# Mutating a nanobody against a uracil-DNA glycosylase-like protein

The target was a uracil-DNA glycosylase-like domain-containing protein from Gammaproteobacteria.

Target sequence: MLQPKIMLSVGRISAQSLLQTDTPVGRLRGRVHRFGEGQIPLVVTYHPAYLLRSPDQKAKAWDDLQLAVKTFSNLT

Starting nanobody, numbered sequentially rather than by an antibody scheme: QVQLVESGGGLVQAGGSLRLSCAASGSISSINAMGWYRQAPGKERELVAAIMFGDVTNYADSVKGRFTISRDNAKNTVYLQMNSLKPEDTAVYYCNFIELPRGGVFYLLGNYWGKGTPVTVSS

Modelled complex:
């Protein structure tokens, strides 16, 4: 099976299930996690529905996406 | 691979308007995030506006209320409507396209930049 080079998890349910944790997204985001046997880099960010209710967090979501992009560039 | 073609830049008087376009072509997933950056001479490139999955938009404070980012998914094109332009908006504007697959967990497929479109706002 093809292994993804990097993963971006969007929202609480996805992130908490993948990382098997109760830790909220606000504490999971902002850093690179490792997922599964392949130790695939995983970046966590907020779900769009949350951002619509919390506009002051939109910049953080963009920062998380840029972290994923930077990490991806290091893999290629 | 994705290719980006920027257009709409040029010379405009202060108070005027421009509409920048960035068209993405090639093999494209159904989901993407796109942004506009600008770089004035001697300054660092800065984020101007972004449109993310779920049509969540984000703007630099210096452009809020004057600039609007939007997109046409059928054309794989993102737009930046720039109103009430000021000389300090003078810069080369760059389109950034981040290719994502479908799903609640995204795999980053690619990160692409346009070559830039110059905008000059004269007083």
């Amino acid at each position: 099976m093809l292994q993804p080079k990097i993963m971006l998890s969007v929202g609480r349910i996805s992130a908490q299930s993948l990382l098997q944790t109760d830790t909220p997204v606000g504490r999971l985001r902002g850093r690179v996690h490792r997922f599964g046997e392949g130790q695939i880099p995983l970046v966590v960010t907020y779900h769009p529905a949350y951002l619509l209710r919390s506009p002051d967090q939109k910049a953080k979501a963009w920062d998380d996406l840029q972290l994923a992009v930077k990490t991806f560039s290091n893999l290629t | 691979q994705v290719q980006l073609v920027e257009s709409g830049g040029g010379l405009v008087q202060a108070g005027g308007s421009l509409r920048l376009s960035c068209a993405a072509s090639g093999s494209i997933s159904s989901i993407n995030a796109m942004g506009w950056y600008r770089q004035a001479p001697g300054k660092e490139r800065e984020l101007v506006a972004a449109i993310m999955f779920g049509d969540v938009t984000n703007y630099a404070d210096s452009v809020k209320g004057r600039f609007t980012i939007s997109r046409d998914n059928a054309k794989n094109t993102v737009y930046l409507q720039m109103n009430s332009l000021k000389p300090e908006d003078t810069a080369v504007y760059y389109c950034n396209f981040i290719e994502l697959p479908r799903g609640g967990v995204f795999y980053l497929l690619g990160n692409y930049w346009g070559k830039g479109t110059p905008v000059t706002v004269s007083s």

All structures and outcomes here were computed, not measured, and real binding may differ.

## Round 1: Phe106→Leu

Phe106→Leu, in the nanobody's CDR3, left predicted binding essentially unchanged. Phenylalanine had rested against Leu8 and Val10 on a target strand, with a backbone hydrogen bond to Leu8. Leucine lost Val10 but kept both interactions with Leu8, suggesting that the ring was dispensable. The starting sequence remained the working design.

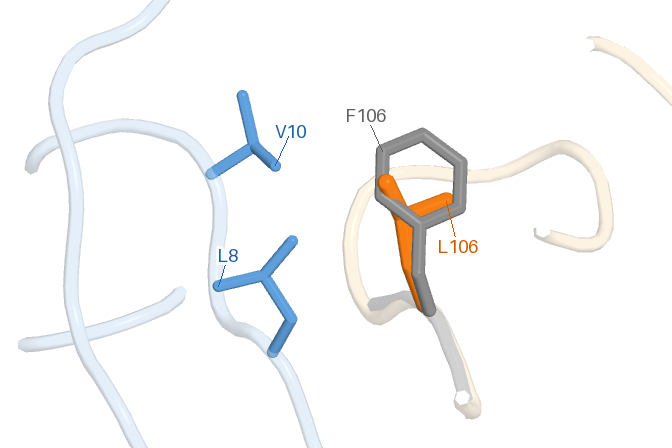
Phe106→Leu beside target Leu8 and Val10, with the old side chain in gray, the new one in orange and target residues in blue. These views use one predicted model apiece and draw its polar contacts as dashes; some don't hold up in repeat predictions, and the text doesn't count them.

## Round 2: Phe53→Glu and Asn111→Arg

Combining Phe53→Glu in CDR2 with Asn111→Arg in CDR3 reduced predicted binding. Phe53 had lain against target Val10 and Pro48, and Asn111 against target Val69, but the variant could not be placed reliably. Both mutations brought charge to nonpolar surfaces, where shedding water is costly, so either could have been responsible. Neither was kept.

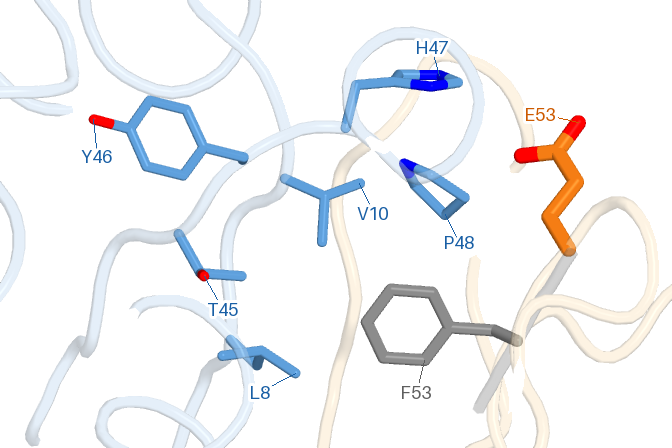
Phe53→Glu near target Val10, Thr45 and Pro48.

## Round 3: Tyr107→Phe

The predicted effect of Tyr107→Phe in CDR3 was neutral. Either ring sat against target Pro4 and Met7, so the tyrosine hydroxyl appeared to add little. The working design stayed as it was.

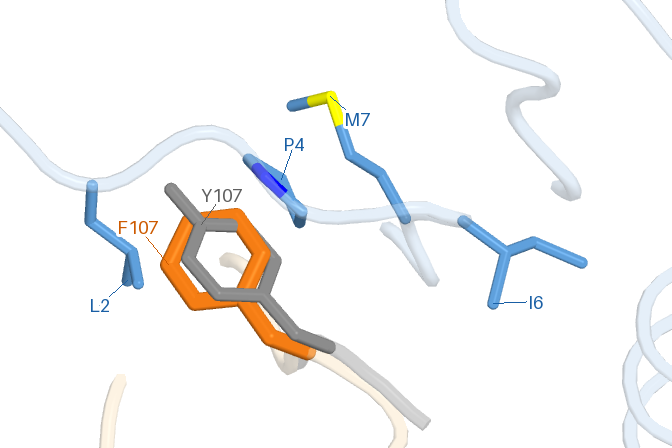
Tyr107→Phe beside target Pro4 and Met7.

## Round 4: Met52→Val and Tyr107→Thr

With Met52→Val in CDR2 and Tyr107→Thr in CDR3, predicted binding improved. Methionine had touched Ala61 and Trp62 on a target helix, and valine added Leu65 to these. Threonine gave up the tyrosine's packing and only grazed target Pro4 and Lys5.

The surroundings shifted too. Nanobody Ala33 and Ile98 met target Trp62, Ile98 left target Leu65, and the backbone bonds from nanobody Gly104 and Phe106 to target Val10 and Leu8 were lost. Compact valine may have seated better on the helix, though neither mutation was tested alone. The pair entered the working design.

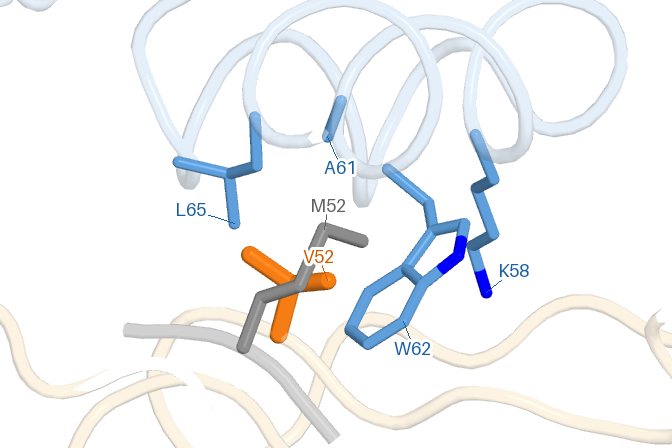
Met52→Val among target Ala61, Trp62 and Leu65.

## Round 5: Ala33→Asn

Ala33→Asn, in CDR1, ranked higher and was carried forward. Alanine had touched target Trp62, whereas the longer asparagine reached target Leu65. Nanobody Phe53 also gained target Thr45, while framework Tyr37 stopped packing against target Trp62. No hydrogen bond to the target appeared for the new amide, so the benefit may have come from shape.

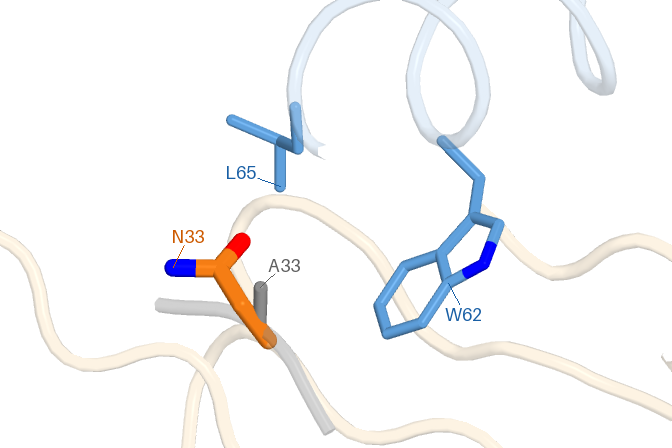
Ala33→Asn beside target Trp62 and Leu65.

## Round 6: Ile51→Phe

Predicted binding fell with Ile51→Phe in CDR2, and the mutation was dropped. Both residues made only glancing contact with target Trp62, so the interface offered no explanation. This position usually faces into a nanobody's core, where a ring might have crowded the base of the loop.

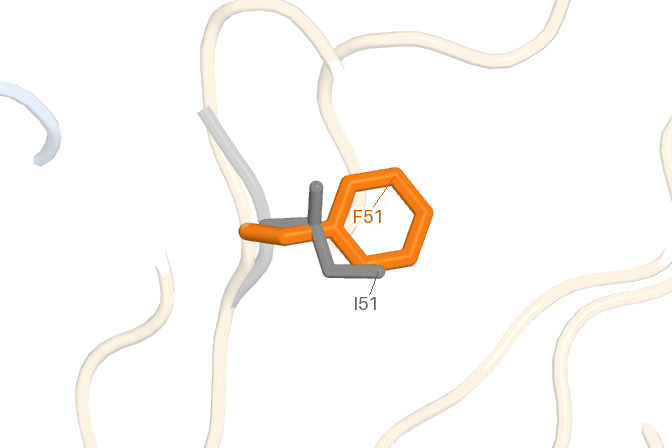
Ile51→Phe, with no target residue close enough to be drawn.

## Round 7: Val52→Pro

Val52→Pro had a negative predicted effect. Proline held on to target Ala61 and Trp62 but lost Leu65, and the neighboring nanobody Phe53 traded target Thr45 for Ala61. Proline restricts the backbone and lacks an amide hydrogen, which may have distorted CDR2. Valine stayed.

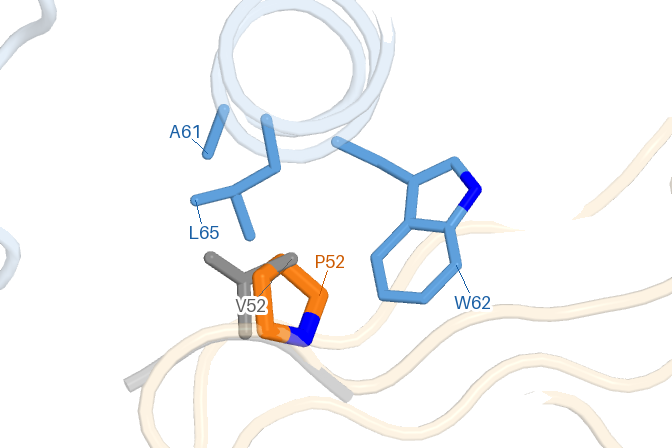
Val52→Pro against target Ala61, Trp62 and Leu65.

## Round 8: Thr57→Asp

Thr57→Asp, in CDR2, made no appreciable difference to predicted binding. Threonine had only brushed target Lys58, and aspartate formed a salt bridge with it. Such pairs often gain little at a protein surface, where water already satisfies both charges. The mutation was not adopted.

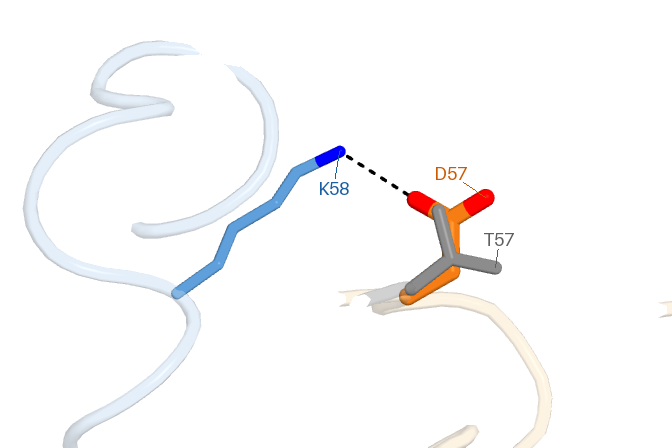
Thr57→Asp next to target Lys58.

## Round 9: Val52→Leu and Leu100→Phe

The variant carrying Val52→Leu in CDR2 and Leu100→Phe in CDR3 ranked lower and was set aside. Leu52 touched target Ala61, Trp62 and Leu65, just as valine had. Phe100 pressed against target Leu8 and Leu65, which leucine had scarcely reached.

Nanobody Tyr37 and Thr57 gained hydrogen bonds to target Gln66 and Lys58, but nanobody Phe53 and Asn58 lost target Thr45 and Ala59. The extra bulk may have nudged CDR2 out of position, although the cost could not be assigned to either mutation.

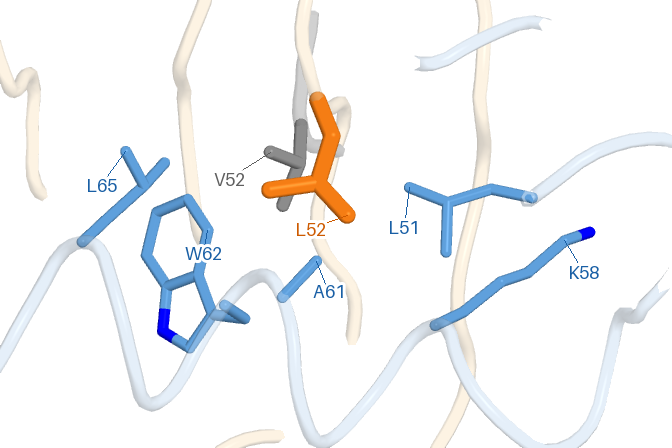
Val52→Leu near target Ala61, Trp62 and Leu65.

## Round 10: Ala50→Arg and Phe53→Leu

Together, Ala50→Arg and Phe53→Leu in CDR2 sharply reduced predicted binding. Ala50 had sat against target Trp62, and Phe53 had spanned target Val10, Thr45 and Pro48. The variant's position on the target was too uncertain to assign new contacts. Arginine may have been too large for alanine's space, or leucine too small to replace the ring. Both were discarded.

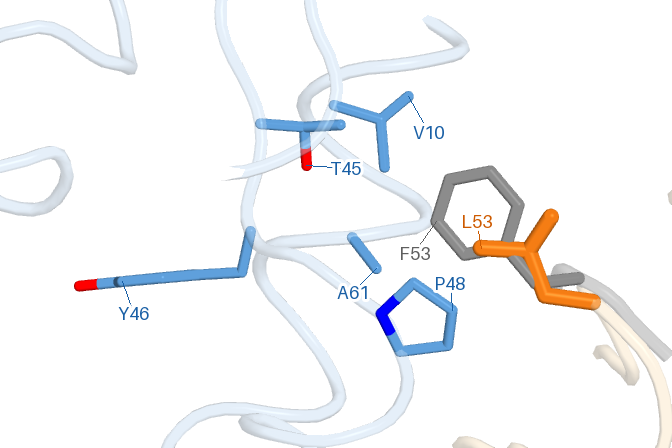
Phe53→Leu near target Val10, Thr45 and Pro48, with the variant laid onto the earlier design's pose.

## Round 11: Phe106→Tyr

Phe106→Tyr ranked level with the working design and was not kept. By this stage, Phe106 made its backbone bond to target Ile6 and lay against target Ile6 and Leu8. Tyrosine preserved the Ile6 interactions and let go of Leu8 at no evident cost.

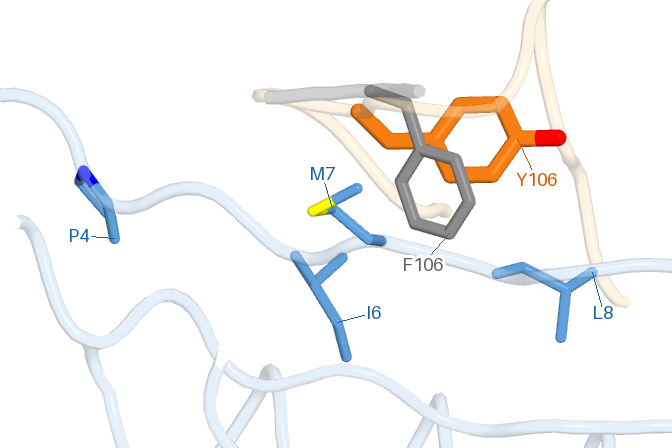
Phe106→Tyr alongside target Ile6, Met7 and Leu8.

## Round 12: Phe106→Arg

Predicted binding was also unchanged by Phe106→Arg. The backbone bond moved from target Ile6 to Leu8, and the side chain left those residues for target Val10. Nanobody Leu108 took over the bond to Ile6, while nanobody Phe53 and Leu100 gained target Leu8 and Leu65.

Backbone pairing needs no particular side chain, and arginine's long stem can cover nonpolar surface while its tip stays in water. That may explain the tolerance. Phenylalanine was retained.

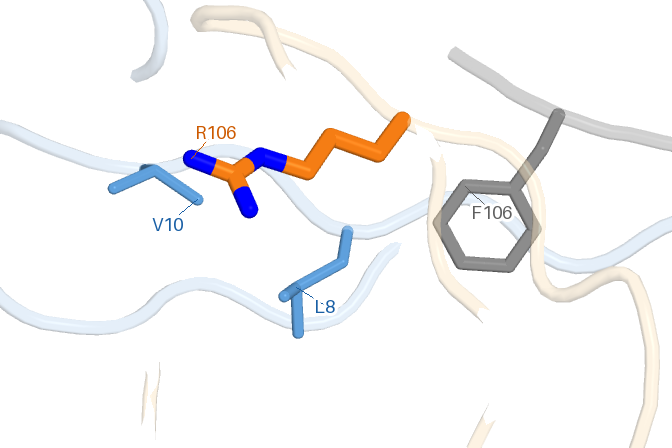
Phe106→Arg near target Leu8 and Val10, with the old binder laid onto the new pose.

## Round 13: Val52→Ile

Val52→Ile had a neutral predicted effect, so valine remained. Isoleucine kept target Ala61 and Trp62, while the contact with target Leu65 passed to nanobody Phe53. Nanobody Tyr37 and Thr57 gained hydrogen bonds to target Gln66 and Lys58. Isoleucine is nonpolar and branches close to the backbone, as valine does, which may have made the two interchangeable.

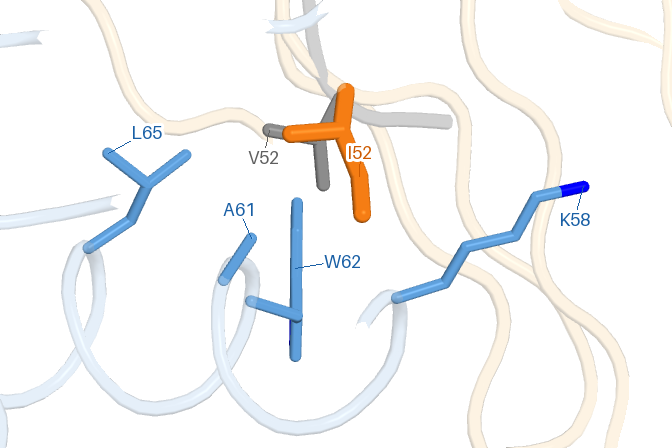
Val52→Ile beside target Ala61, Trp62 and Leu65.

## Round 14: Phe106→Leu

Tried again in the updated working design, Phe106→Leu ranked about the same and was not taken up. Phenylalanine's backbone bond to target Ile6 and its packing against Ile6 and Leu8 gave way to faint contact with target Ile6, Met7 and Leu8. This suggested that the position contributed less than its contacts implied.

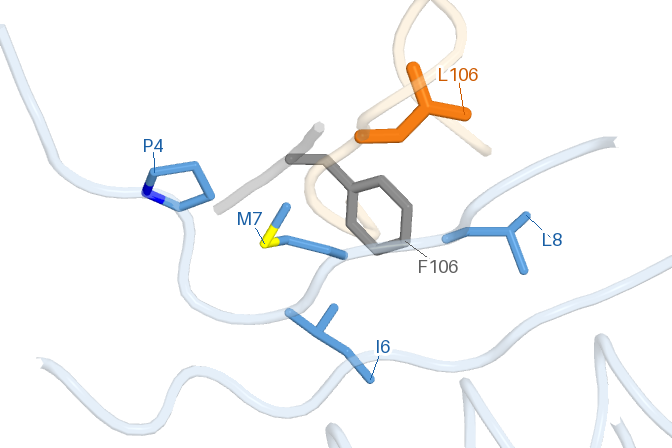
Phe106→Leu near target Ile6, Met7 and Leu8.

## Round 15: Pro101→Arg

Pro101→Arg, in CDR3, greatly improved predicted binding and joined the working design. Proline had made no consistent contact with the target. Arginine lay near target Lys5, a pairing of like charges that could hardly explain the gain.

Elsewhere, nanobody Leu108 gained a backbone bond to target Ile6, and nanobody Phe106 and Phe53 reached target Val10 and Leu8. Removing proline may have freed CDR3 to settle along the strand. However, similar contacts had appeared in round 12 without benefit, so the explanation remained incomplete.

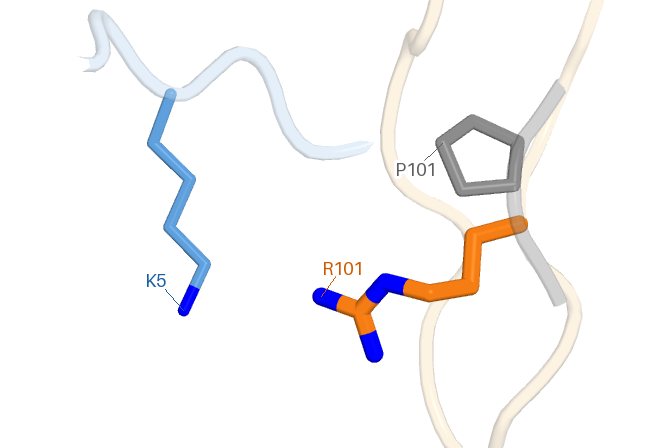
Pro101→Arg near target Lys5.

## Round 16: Ile98→Gln and Leu108→Ile

Ile98→Gln with Leu108→Ile, both in CDR3, ranked far lower and was not carried forward. Ile98 had covered target Trp62, Leu65 and Val69. Leu108 had nestled among target Ile6, Val69 and Phe72 while bonding to the Ile6 backbone. No dependable binding arrangement emerged for the variant. A polar glutamine on this greasy surface was a plausible cause, but isoleucine's different branching could also have spoiled the fit.

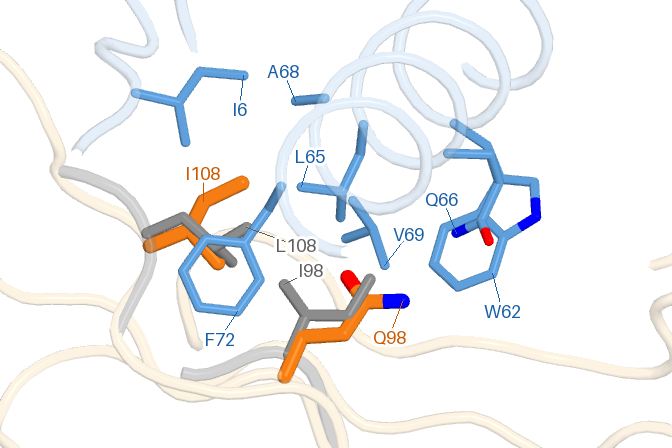
Ile98→Gln and Leu108→Ile by target Ile6, Trp62, Leu65, Val69 and Phe72.

## Round 17: Val52→Thr and Phe106→Val

The predicted effect of Val52→Thr with Phe106→Val was strongly negative. Threonine kept none of valine's steady contacts with target Ala61, Trp62 and Leu65. Val106 retained its packing and backbone bond with target Leu8 but lost Val10. Despite a few new contacts elsewhere, nanobody Asn33 and Phe53 lost target Leu65 and Leu8, and Tyr37 lost its hydrogen bond to target Trp62.

Given the earlier tolerance at position 106, a hydroxyl in the nonpolar site at 52 was the likelier cause, though it was not isolated. Neither mutation was kept.

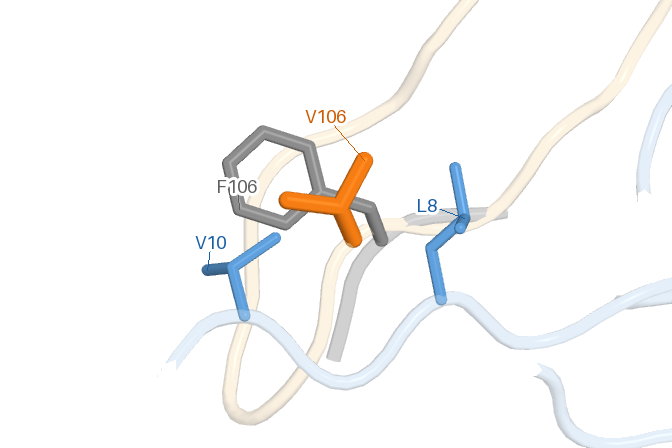
Phe106→Val beside target Leu8 and Val10.

## The final design

The best design carried Ala33→Asn, Met52→Val, Pro101→Arg and Tyr107→Thr. It ranked far higher than the starting nanobody, and its interface was predicted with confidence.

Final sequence: QVQLVESGGGLVQAGGSLRLSCAASGSISSINNMGWYRQAPGKERELVAAIVFGDVTNYADSVKGRFTISRDNAKNTVYLQMNSLKPEDTAVYYCNFIELRRGGVFTLLGNYWGKGTPVTVSS

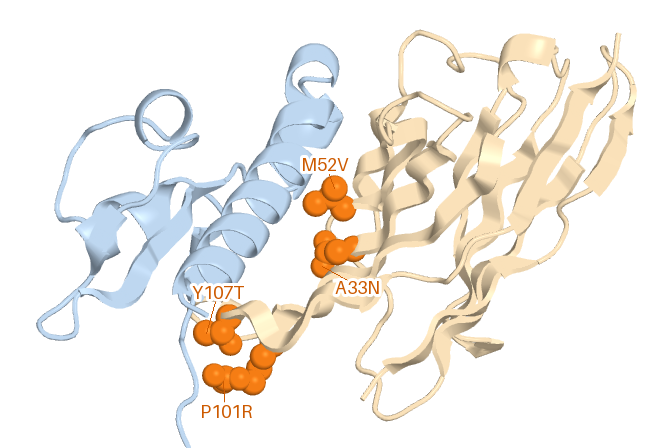
The final complex, with the target in pale blue, the nanobody in pale orange and side chains that differ from the start as orange spheres.

## What the predictions favored for this target

The predictions favored close, mostly nonpolar coverage of the target helix bearing Ala61, Trp62, Leu65 and Val69. Nanobody Leu47, Ala50, Val52 and Ile98 surrounded target Trp62, with Tyr37 hydrogen bonding to it and Asn33 reaching target Leu65. Position 52 did best with valine or isoleucine. Nanobody Phe53 bridged target Leu8, Val10, Thr45 and Pro48, and both variants that replaced its ring ranked lower, though each carried another mutation.

They also favored CDR3 pairing with the target strand at Ile6 and Leu8, with nanobody Leu108 tucked against target Val69 and Phe72. Position 106 accepted aromatic, aliphatic or positively charged side chains, and position 107 did not need a ring. Arginine was much preferred to proline at 101, possibly for reasons of loop shape.

The changes to avoid in the nanobody were proline at 52 and a ring at 51. Evidence from paired mutations also argued against charge at 50, 53 or 111, polar residues at 52 or 98, and added bulk at 52 and 100 together. An extra salt bridge or a longer set of contacts was not enough by itself to improve predicted binding.